# Nanobody mutations against a bS18 acetyltransferase

The target is [ribosomal protein bS18]-alanine N-acetyltransferase from Bacillota.

Target sequence: MLLQDLDQVLQVERRAFTAPWSRAAFLGELVENKLARYVVAELDGRVVGYGGLWLILDEGHVTNIAVDPDYRGRKLGDKLLRTLMSLCAANGGRKMTLEVRVSNTVAQNLYRKYGFERVGLRKGYYTDNKEDAIIMWVDLPPMDRVTAGGELI

Starting nanobody, numbered sequentially along the chain: QVQLQESGGGLVQAGGSLRLSCAASGRTSSLLAMGWFRQAPGKEREFVAAIFLKVGYTNYADSVKGRFTISRDNAKNTVYLQMNSLKPEDTAVYYCAAKEGAVRAPEYDYWGQGTQVTVSS

Backbone model:
Amino acid sequence: MLLQDLDQVLQVERRAFTAPWSRAAFLGELVENKLARYVVAELDGRVVGYGGLWLILDEGHVTNIAVDPDYRGRKLGDKLLRTLMSLCAANGGRKMTLEVRVSNTVAQNLYRKYGFERVGLRKGYYTDNKEDAIIMWVDLPPMDRVTAGGELI
Amino acid sequence: QVQLQESGGGLVQAGGSLRLSCAASGRTSSLLAMGWFRQAPGKEREFVAAIFLKVGYTNYADSVKGRFTISRDNAKNTVYLQMNSLKPEDTAVYYCAAKEGAVRAPEYDYWGQGTQVTVSS
């Protein structure tokens, strides 16, 4: 994700979420937060999704995965997750974590497909409706073991 | 499930120094970052400084760079804000905040009650 992508990223954000991040919040993540890594999904030169994480020691902490509602059902969320997992592993990450709404069974199923497991719950975590968050973790094998074992990239 | 307690606010003359403390209690092992925000009367709350607790990486608002220093004592679950060369425009209620999960990265999850800092000319 580059600064020049930001207008299109904001358009995806406003379409995907009822409480979207501000332009200033994205600028802080892109310019000031050296732990942050963000990627975009492009289709025909258009930004149609994005994802990001914070890399803290050997841990990737997912900040968001978002897809434009008009482009759902094309496995763009799947591609974004795989890209973030590869980026985390390539930067010395050995595990990843995320939070997901208890009601978001589609996202939970995607995360389980890639080996994420539920390890806990944060009650009332989401401020908009006080929904609980499921905490999920996955272990990432070292890159040399991934090529030998045929495991996640 | 995390409680934040600020201390160290008060009245100080312009050019003076003050040190704020914020002690975290409860389920603190999952905290990723702690920071300081401030709100002057009639103004919106603004970011001051933050520290990522496990790696020590710091971030500052432009208005305080070179004057304020955030630091941590992980053994005490405490962060400090050393405020030097204080100006009347630094007068505000200072809030400690903490971030537990990276989801909704720009929003902090826990907040203290605030401590008043008043800088007289």
């Amino acid at each position: 994700m580059l600064l020049q992508d930001l207008d299109q990223v904001l358009q995806v954000e406003r379409r995907a979420f009822t409480a979207p991040w501000s332009r200033a919040a994205f600028l802080g993540e892109l310019v000031e937060n050296k732990l942050a890594r963000y990627v975009v999904a492009e289709l025909d030169g258009r930004v149609v999704g994005y994802g990001g994480l914070w890399l803290i020691l050997d841990e990737g902490h997912v900040t968001n995965i978002a897809v434009d509602p008009d482009y759902r059902g094309r496995k763009l969320g799947d591609k974004l997750l795989r890209t973030l997992m590869s980026l985390c592993a390539a930067n010395g990450g050995r595990k990843m974590t995320l939070e997901v709404r208890v009601s978001n069974t589609v996202a939970q199923n995607l995360y389980r497909k890639y080996g994420f497991e539920r390890v806990g719950l944060r009650k009332g975590y989401y401020t908009d409706n006080k929904e609980d968050a499921i905490i999920m973790w996955v272990d990432l094998p070292p890159m040399d073991r991934v090529t030998a074992g045929g495991e996640l990239i | 499930q995390v409680q934040l307690q600020e201390s160290g606010g008060g009245l100080v003359q312009a050019g003076g120094s003050l040190r704020l403390s914020c002690a975290a209690s409860g389920r603190t092992s999952s905290l990723l970052a702690m920071g300081w925000f401030r709100q002057a009367p009639g103004k919106e709350r603004e970011f001051v400084a933050a520290i990522f607790l496990k790696v020590g990486y710091t971030n500052y608002a432009d208005s305080v760079k070179g004057r304020f220093t955030i630091s941590r004592d992980n053994a005490k679950n405490t962060v400090y804000l050393q405020m030097n060369s204080l100006k009347p425009e630094d007068t505000a209620v200072y809030y400690c905040a903490a971030k537990e999960g990276a989801v909704r990265a720009p929003e902090y999850d826990y907040w203290g009650q605030g401590t008043q800092v008043t800088v007289s000319s």

All structures and binding effects here are computed, not measured.

## Around the target's W54

The first trial changes A to V at position 33 in the binder's CDR1, where alanine makes no lasting contact with the target. The mutation is predicted to be favorable for binding. Valine rests against the target's W54, so its extra methyl groups probably fill space beside that ring. This variant becomes the parent sequence, the baseline for comparison and further mutation.

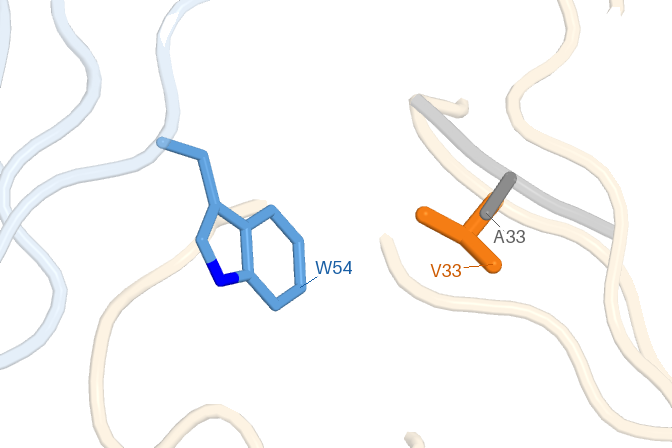
A to V at position 33 beside target W54, with the old side chain gray, the new one orange and target residues blue. These views use one predicted model apiece and draw its polar contacts as dashes; a bond that most other predictions lack is treated as absent in the text.

Next comes A to N at position 102 in CDR3, where alanine nestles against the target's W54, H61 and T63. The variant is predicted to engage the target far less strongly than the parent sequence. It has no reliable placement, so its contacts are unknown, but a larger, polar amide may fit this site poorly.

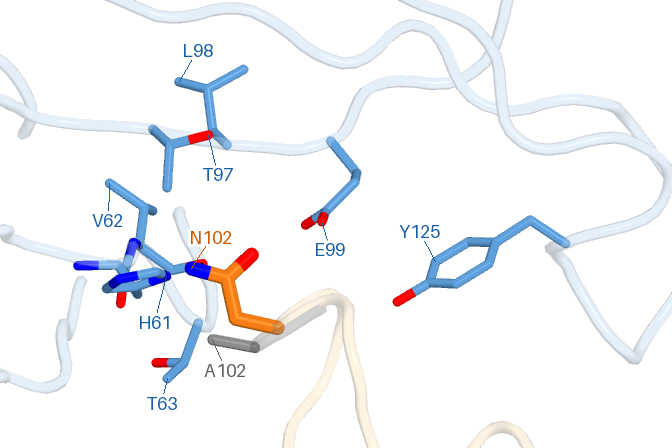
A to N at position 102, with target H61, T63 and E99.

In CDR2, the next trial changes F to L at position 52, whose ring lies against the target's N33, L35, W54 and I56. Predicted binding is greatly weakened. Leucine reaches only W54, and new CDR3 contacts do not compensate. The broad, flat ring seems to suit this largely nonpolar patch.

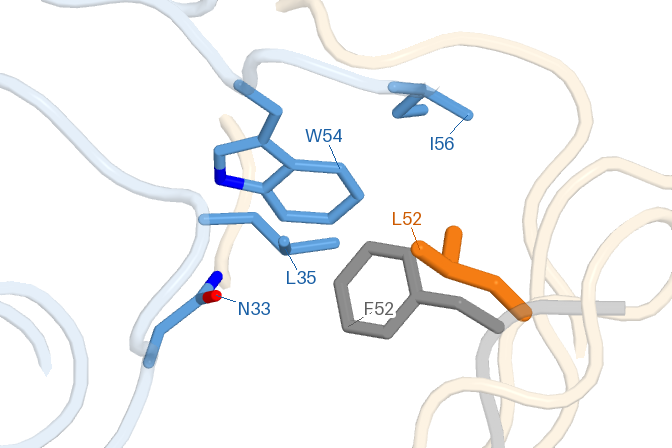
F to L at position 52, with target N33, L35, W54 and I56.

The binder's CDR1 serine only grazes the target's R122. With S to G at position 30, affinity is expected to stay about the same. Glycine makes no persistent contact, suggesting that the serine contributes little. The parent sequence stays, still carrying only V33.

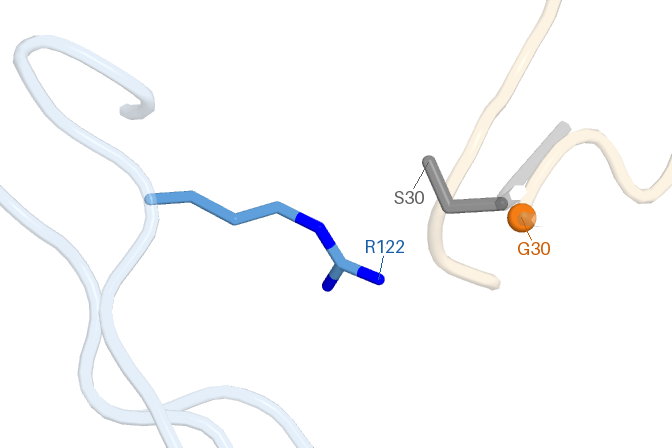
S to G at position 30, near target R122.

## CDR3 and the surface from E13 to Y126

One trial combines A to Y at position 102 with R to Y at position 104. The alanine touches the target's W54, H61 and T63. The arginine forms a salt bridge with target E13, hydrogen-bonds to the A19 backbone, leans on W21 and pairs backbone to backbone with T63. Computed binding is far worse than for the parent sequence. No dependable arrangement emerges, and either bulky ring could be responsible.

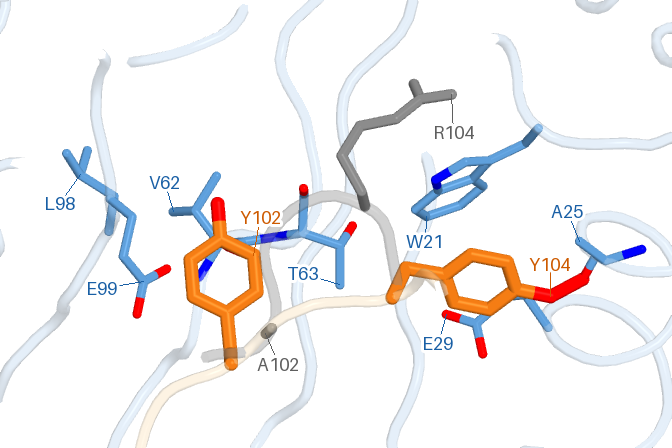
A to Y at position 102 and R to Y at position 104, with target W21, T63 and E99.

The following trial changes that same arginine alone, R to F at position 104. The predicted hold on the target is much looser. Phenylalanine keeps only the contact with target W21, and the binder's neighboring A105 loses W21, W54 and T63. The arginine's charge and hydrogen bonds probably anchor this stretch of loop.

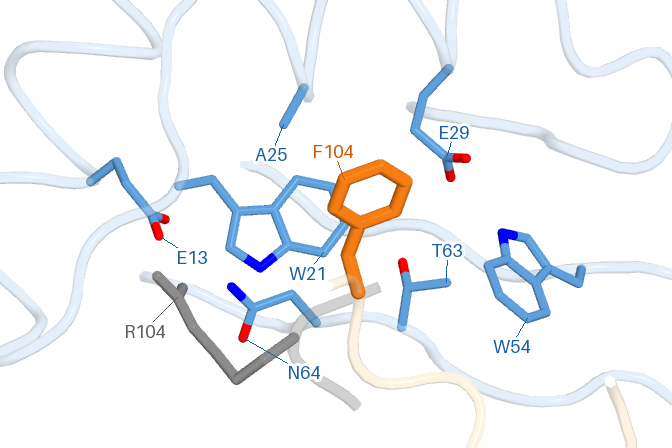
R to F at position 104, with target E13, W21 and T63.

Farther along comes P to A at position 106, where proline sits against the target's W21 and A25. The mutation is predicted to be roughly neutral for binding. Alanine keeps W21 but not A25, while the binder's R104 gains target F17. The proline ring appears dispensable, though the mutation is not carried forward.

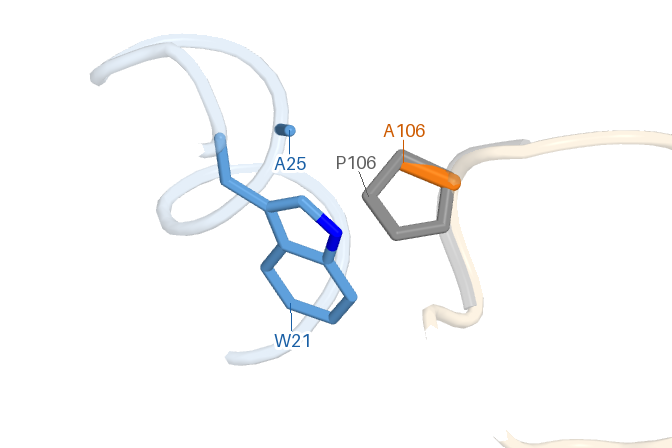
P to A at position 106, with target W21 and A25.

The next trial pairs K to Y at position 99 with A to F at position 102. Both original residues touch the target's W54, and the alanine also meets H61 and T63. This variant is modelled to engage the target much less strongly than the parent sequence. Its placement is uncertain. Crowding at position 102 would fit the earlier results, but the tyrosine's share cannot be separated.

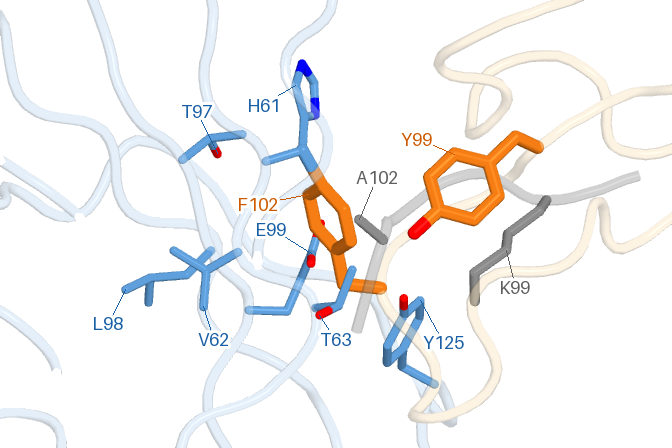
K to Y at position 99 and A to F at position 102, with target H61, T63 and E99.

Another trial changes R to V at position 104, replacing the link to the target's E13, A19, W21 and T63. Predicted binding is sharply weakened. Valine touches only target Y126, and the binder's A105 loses T63. Neither large nor small nonpolar groups substitute for arginine, which points to a need for its long reach and charged, hydrogen-bonding tip.

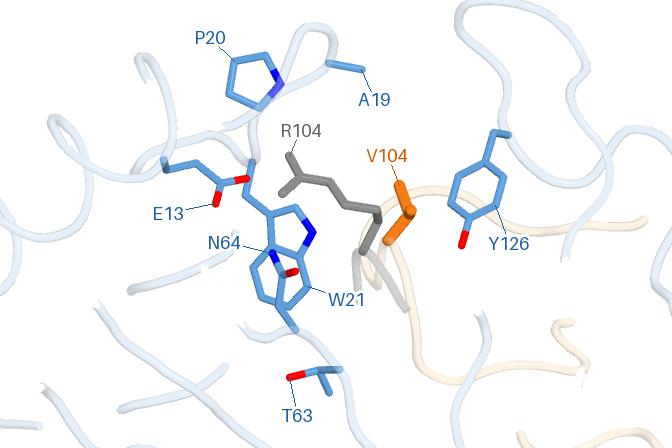
R to V at position 104, with target E13, A19, W21 and Y126.

Next, G to E at position 101 accompanies A to S at position 102. The glycine's backbone hydrogen-bonds to the target's Y125, and the alanine occupies its site by W54, H61 and T63. Affinity is expected to fall steeply. No trustworthy complex results. Glutamate might restrict the loop or repel target E99, and serine might bury a hydroxyl, but the trial cannot distinguish these possibilities.

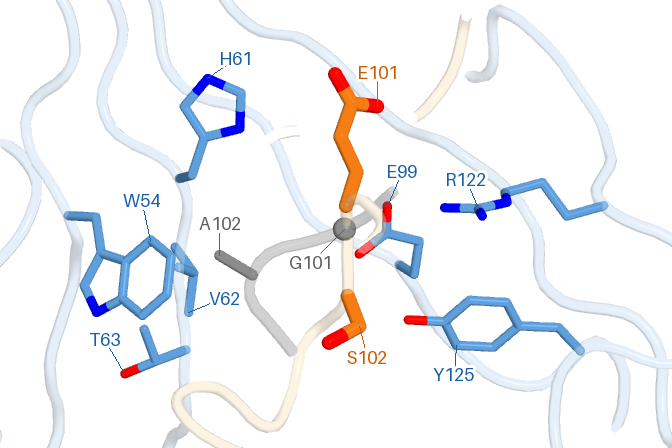
G to E at position 101 and A to S at position 102, with target H61, E99 and Y125.

The adjacent valine contacts the target's E99, and the next mutation is V to Y at position 103. Computed binding is better than for the parent sequence. Tyrosine lies against the target's Y125 and Y126, and this aromatic packing probably outweighs the loss of binder G101's hydrogen bond to Y125. The binder's R104 also gains target F17, and A105 gains E29. Y103 joins V33 in the parent sequence.

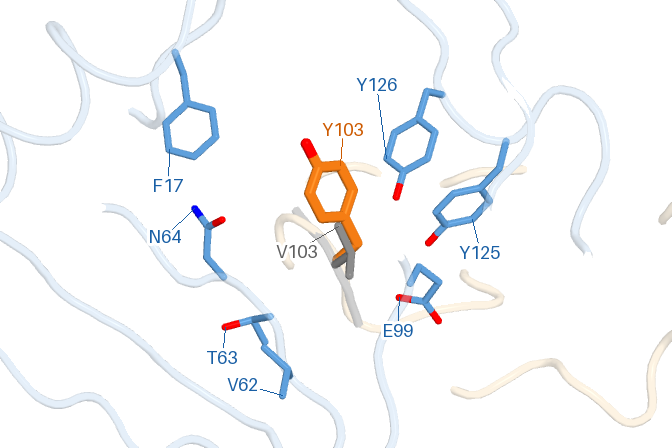
V to Y at position 103, with target E99, Y125 and Y126.

## The target's W54–H61 stretch and its flanks

Back in CDR1, a trial changes L to F at position 32, where leucine contacts the target's W54, I56 and H61. The predicted hold is far looser. The variant cannot be placed with confidence, and the rigid ring may be too large for the space.

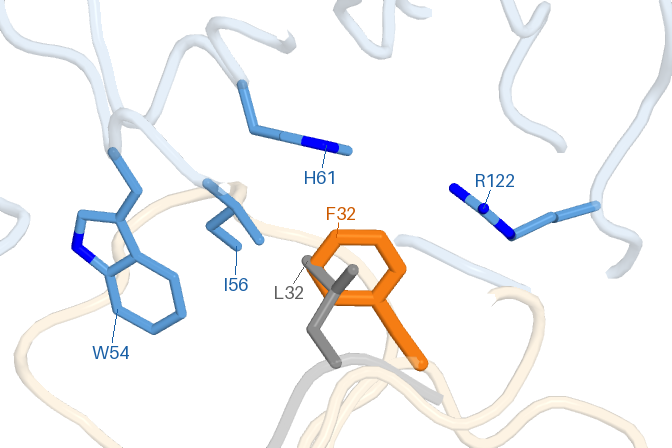
L to F at position 32, with target W54, I56 and H61.

That leucine also changes in the next trial, which combines L to I at position 32 with Y to V at position 103, replacing the ring beside target Y125 and Y126. The pair is predicted to be unfavorable for binding. Isoleucine reaches only target W54. Valine touches L98 and E99 and makes backbone hydrogen bonds to V62, E99 and Y125. Undoing the earlier aromatic gain plausibly explains the decline, though isoleucine may contribute.

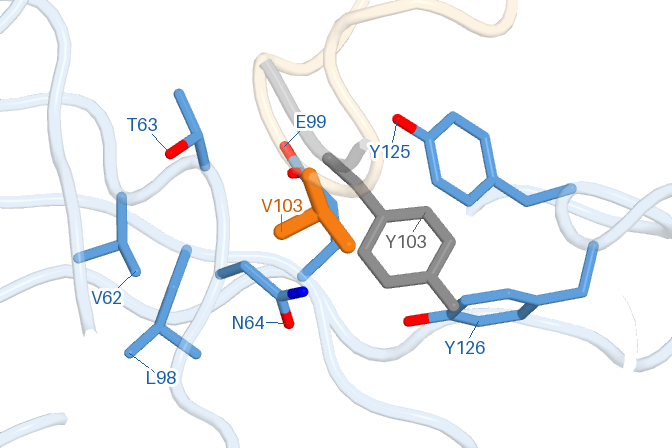
Y to V at position 103, with target V62, E99, Y125 and Y126.

In CDR2, K to R at position 54 comes with Y to N at position 57. The lysine touches the target's I56 and L57 and forms a salt bridge with E59, while the tyrosine rests on K34 and L35. The variant is predicted to engage the target more strongly than the parent sequence. Arginine keeps I56 and the salt bridge, and asparagine keeps L35. These contacts do not explain the gain, and neither mutation can be credited alone. Both enter the parent sequence.

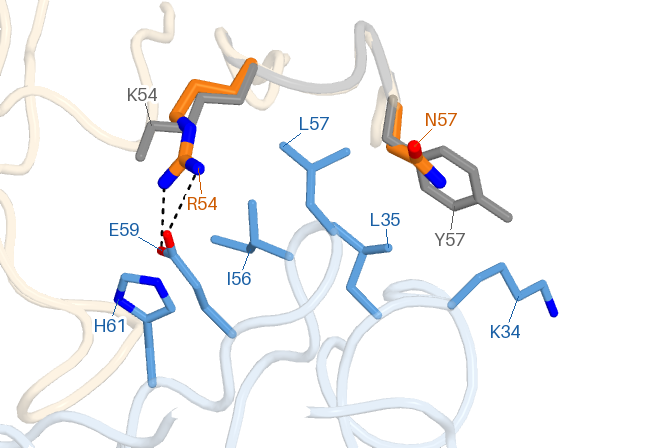
K to R at position 54 and Y to N at position 57, with target L35, I56 and E59.

The next trial joins V to L at position 33 with A to P at position 102. Both original residues touch the target's W54, with alanine also against H61 and T63. Predicted binding is greatly weakened. The new residues keep those contacts and proline adds target V62, but the binder's L32 loses W54. Crowding or a strained loop could be the cause, since touching a residue does not guarantee a good fit.

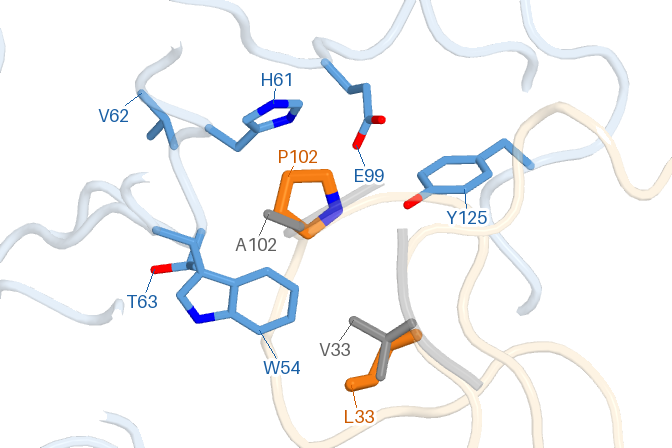
V to L at position 33 and A to P at position 102, with target W54, H61, V62 and T63.

Another pairing is F to L at position 52 with Y to R at position 103. The phenylalanine covers the target's N33, L35, W54 and I56, and the tyrosine meets Y125 and Y126. Affinity is expected to drop sharply. Leucine loses only N33 this time, while arginine hydrogen-bonds to Y125 but loses Y126. The binder's A102 and A105 also shed contacts. Leucine was already costly alone, so arginine's own effect is unclear.

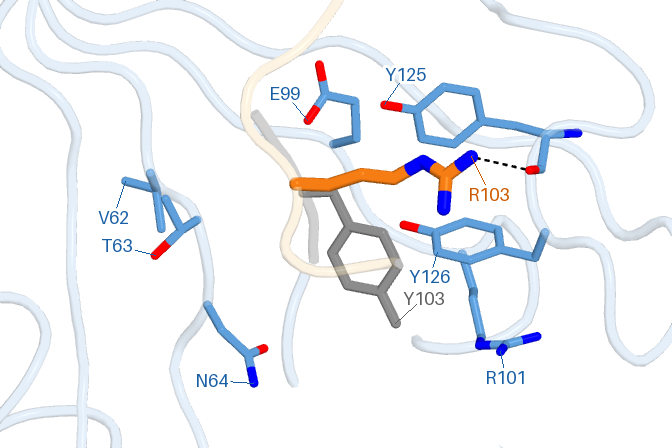
Y to R at position 103, with target Y125 and Y126.

The same phenylalanine changes in F to Y at position 52, alongside A to T at position 105, where alanine touches the target's W21, E29, W54 and T63. Computed binding is worse than for the parent sequence. Tyrosine hydrogen-bonds to target N33 but loses I56. Threonine makes only a backbone hydrogen bond to W21, and the binder's P106 loses W21 and A25. The new hydrogen bonds apparently do not repay the lost packing, though neither mutation is isolated.

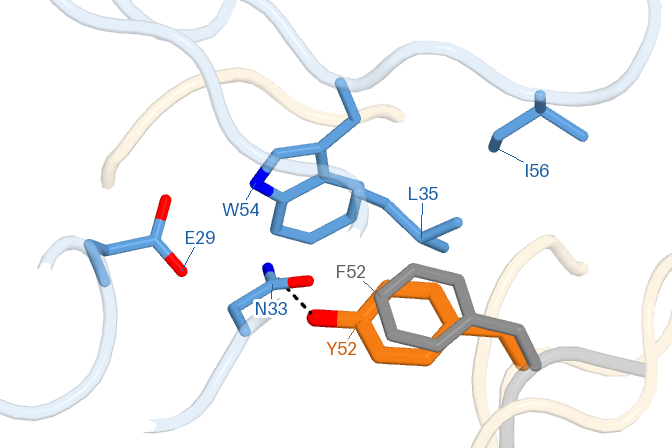
F to Y at position 52, with target N33, L35, W54 and I56.

A further trial combines L to I at position 32 with D to R at position 109 in CDR3. The leucine contacts the target's W54, I56 and H61, while the aspartate just brushes Y125. The predicted hold is about as tight as before. Isoleucine again keeps only W54, and arginine rests on Y125 and hydrogen-bonds to the target's K123 backbone. The effects may cancel or both be small, and the parent sequence stays.

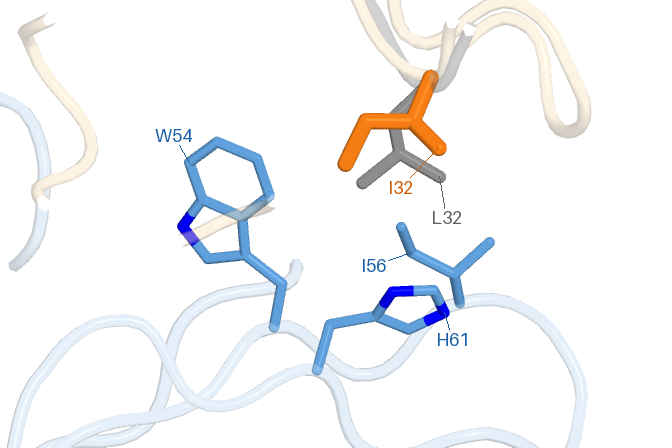
L to I at position 32, with target W54, I56 and H61.

## The whole interface

The best design carries V33, R54, N57 and Y103. It is predicted to bind far better than the starting nanobody, with a confidently modelled interface.

Final sequence: QVQLQESGGGLVQAGGSLRLSCAASGRTSSLLVMGWFRQAPGKEREFVAAIFLRVGNTNYADSVKGRFTISRDNAKNTVYLQMNSLKPEDTAVYYCAAKEGAYRAPEYDYWGQGTQVTVSS

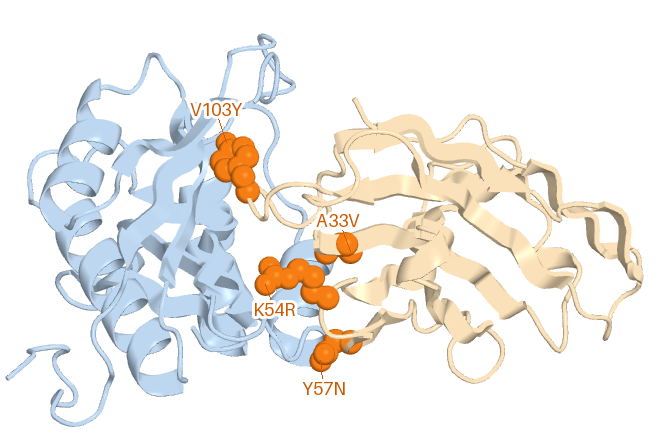
The final complex, with the target pale blue, the binder pale orange and side chains that differ from the start as orange spheres.

The predictions favor close nonpolar packing around the target's W54, supplied by the binder's L32, V33 and F52 and by small alanines at positions 102 and 105. They also favor arginine at binder position 104, reaching target E13, and tyrosine at 103, against Y125 and Y126. The binder's R54 and N57 are favored as a pair, keeping a positive charge beside target E59. Binder positions 30 and 106 appear more tolerant.

The same predictions argue against phenylalanine at binder position 32, leucine at 52 and uncharged replacements at 104. Every variant that alters A102 is predicted to bind far worse, although only asparagine is tested alone, so the cautious choice there is to keep alanine.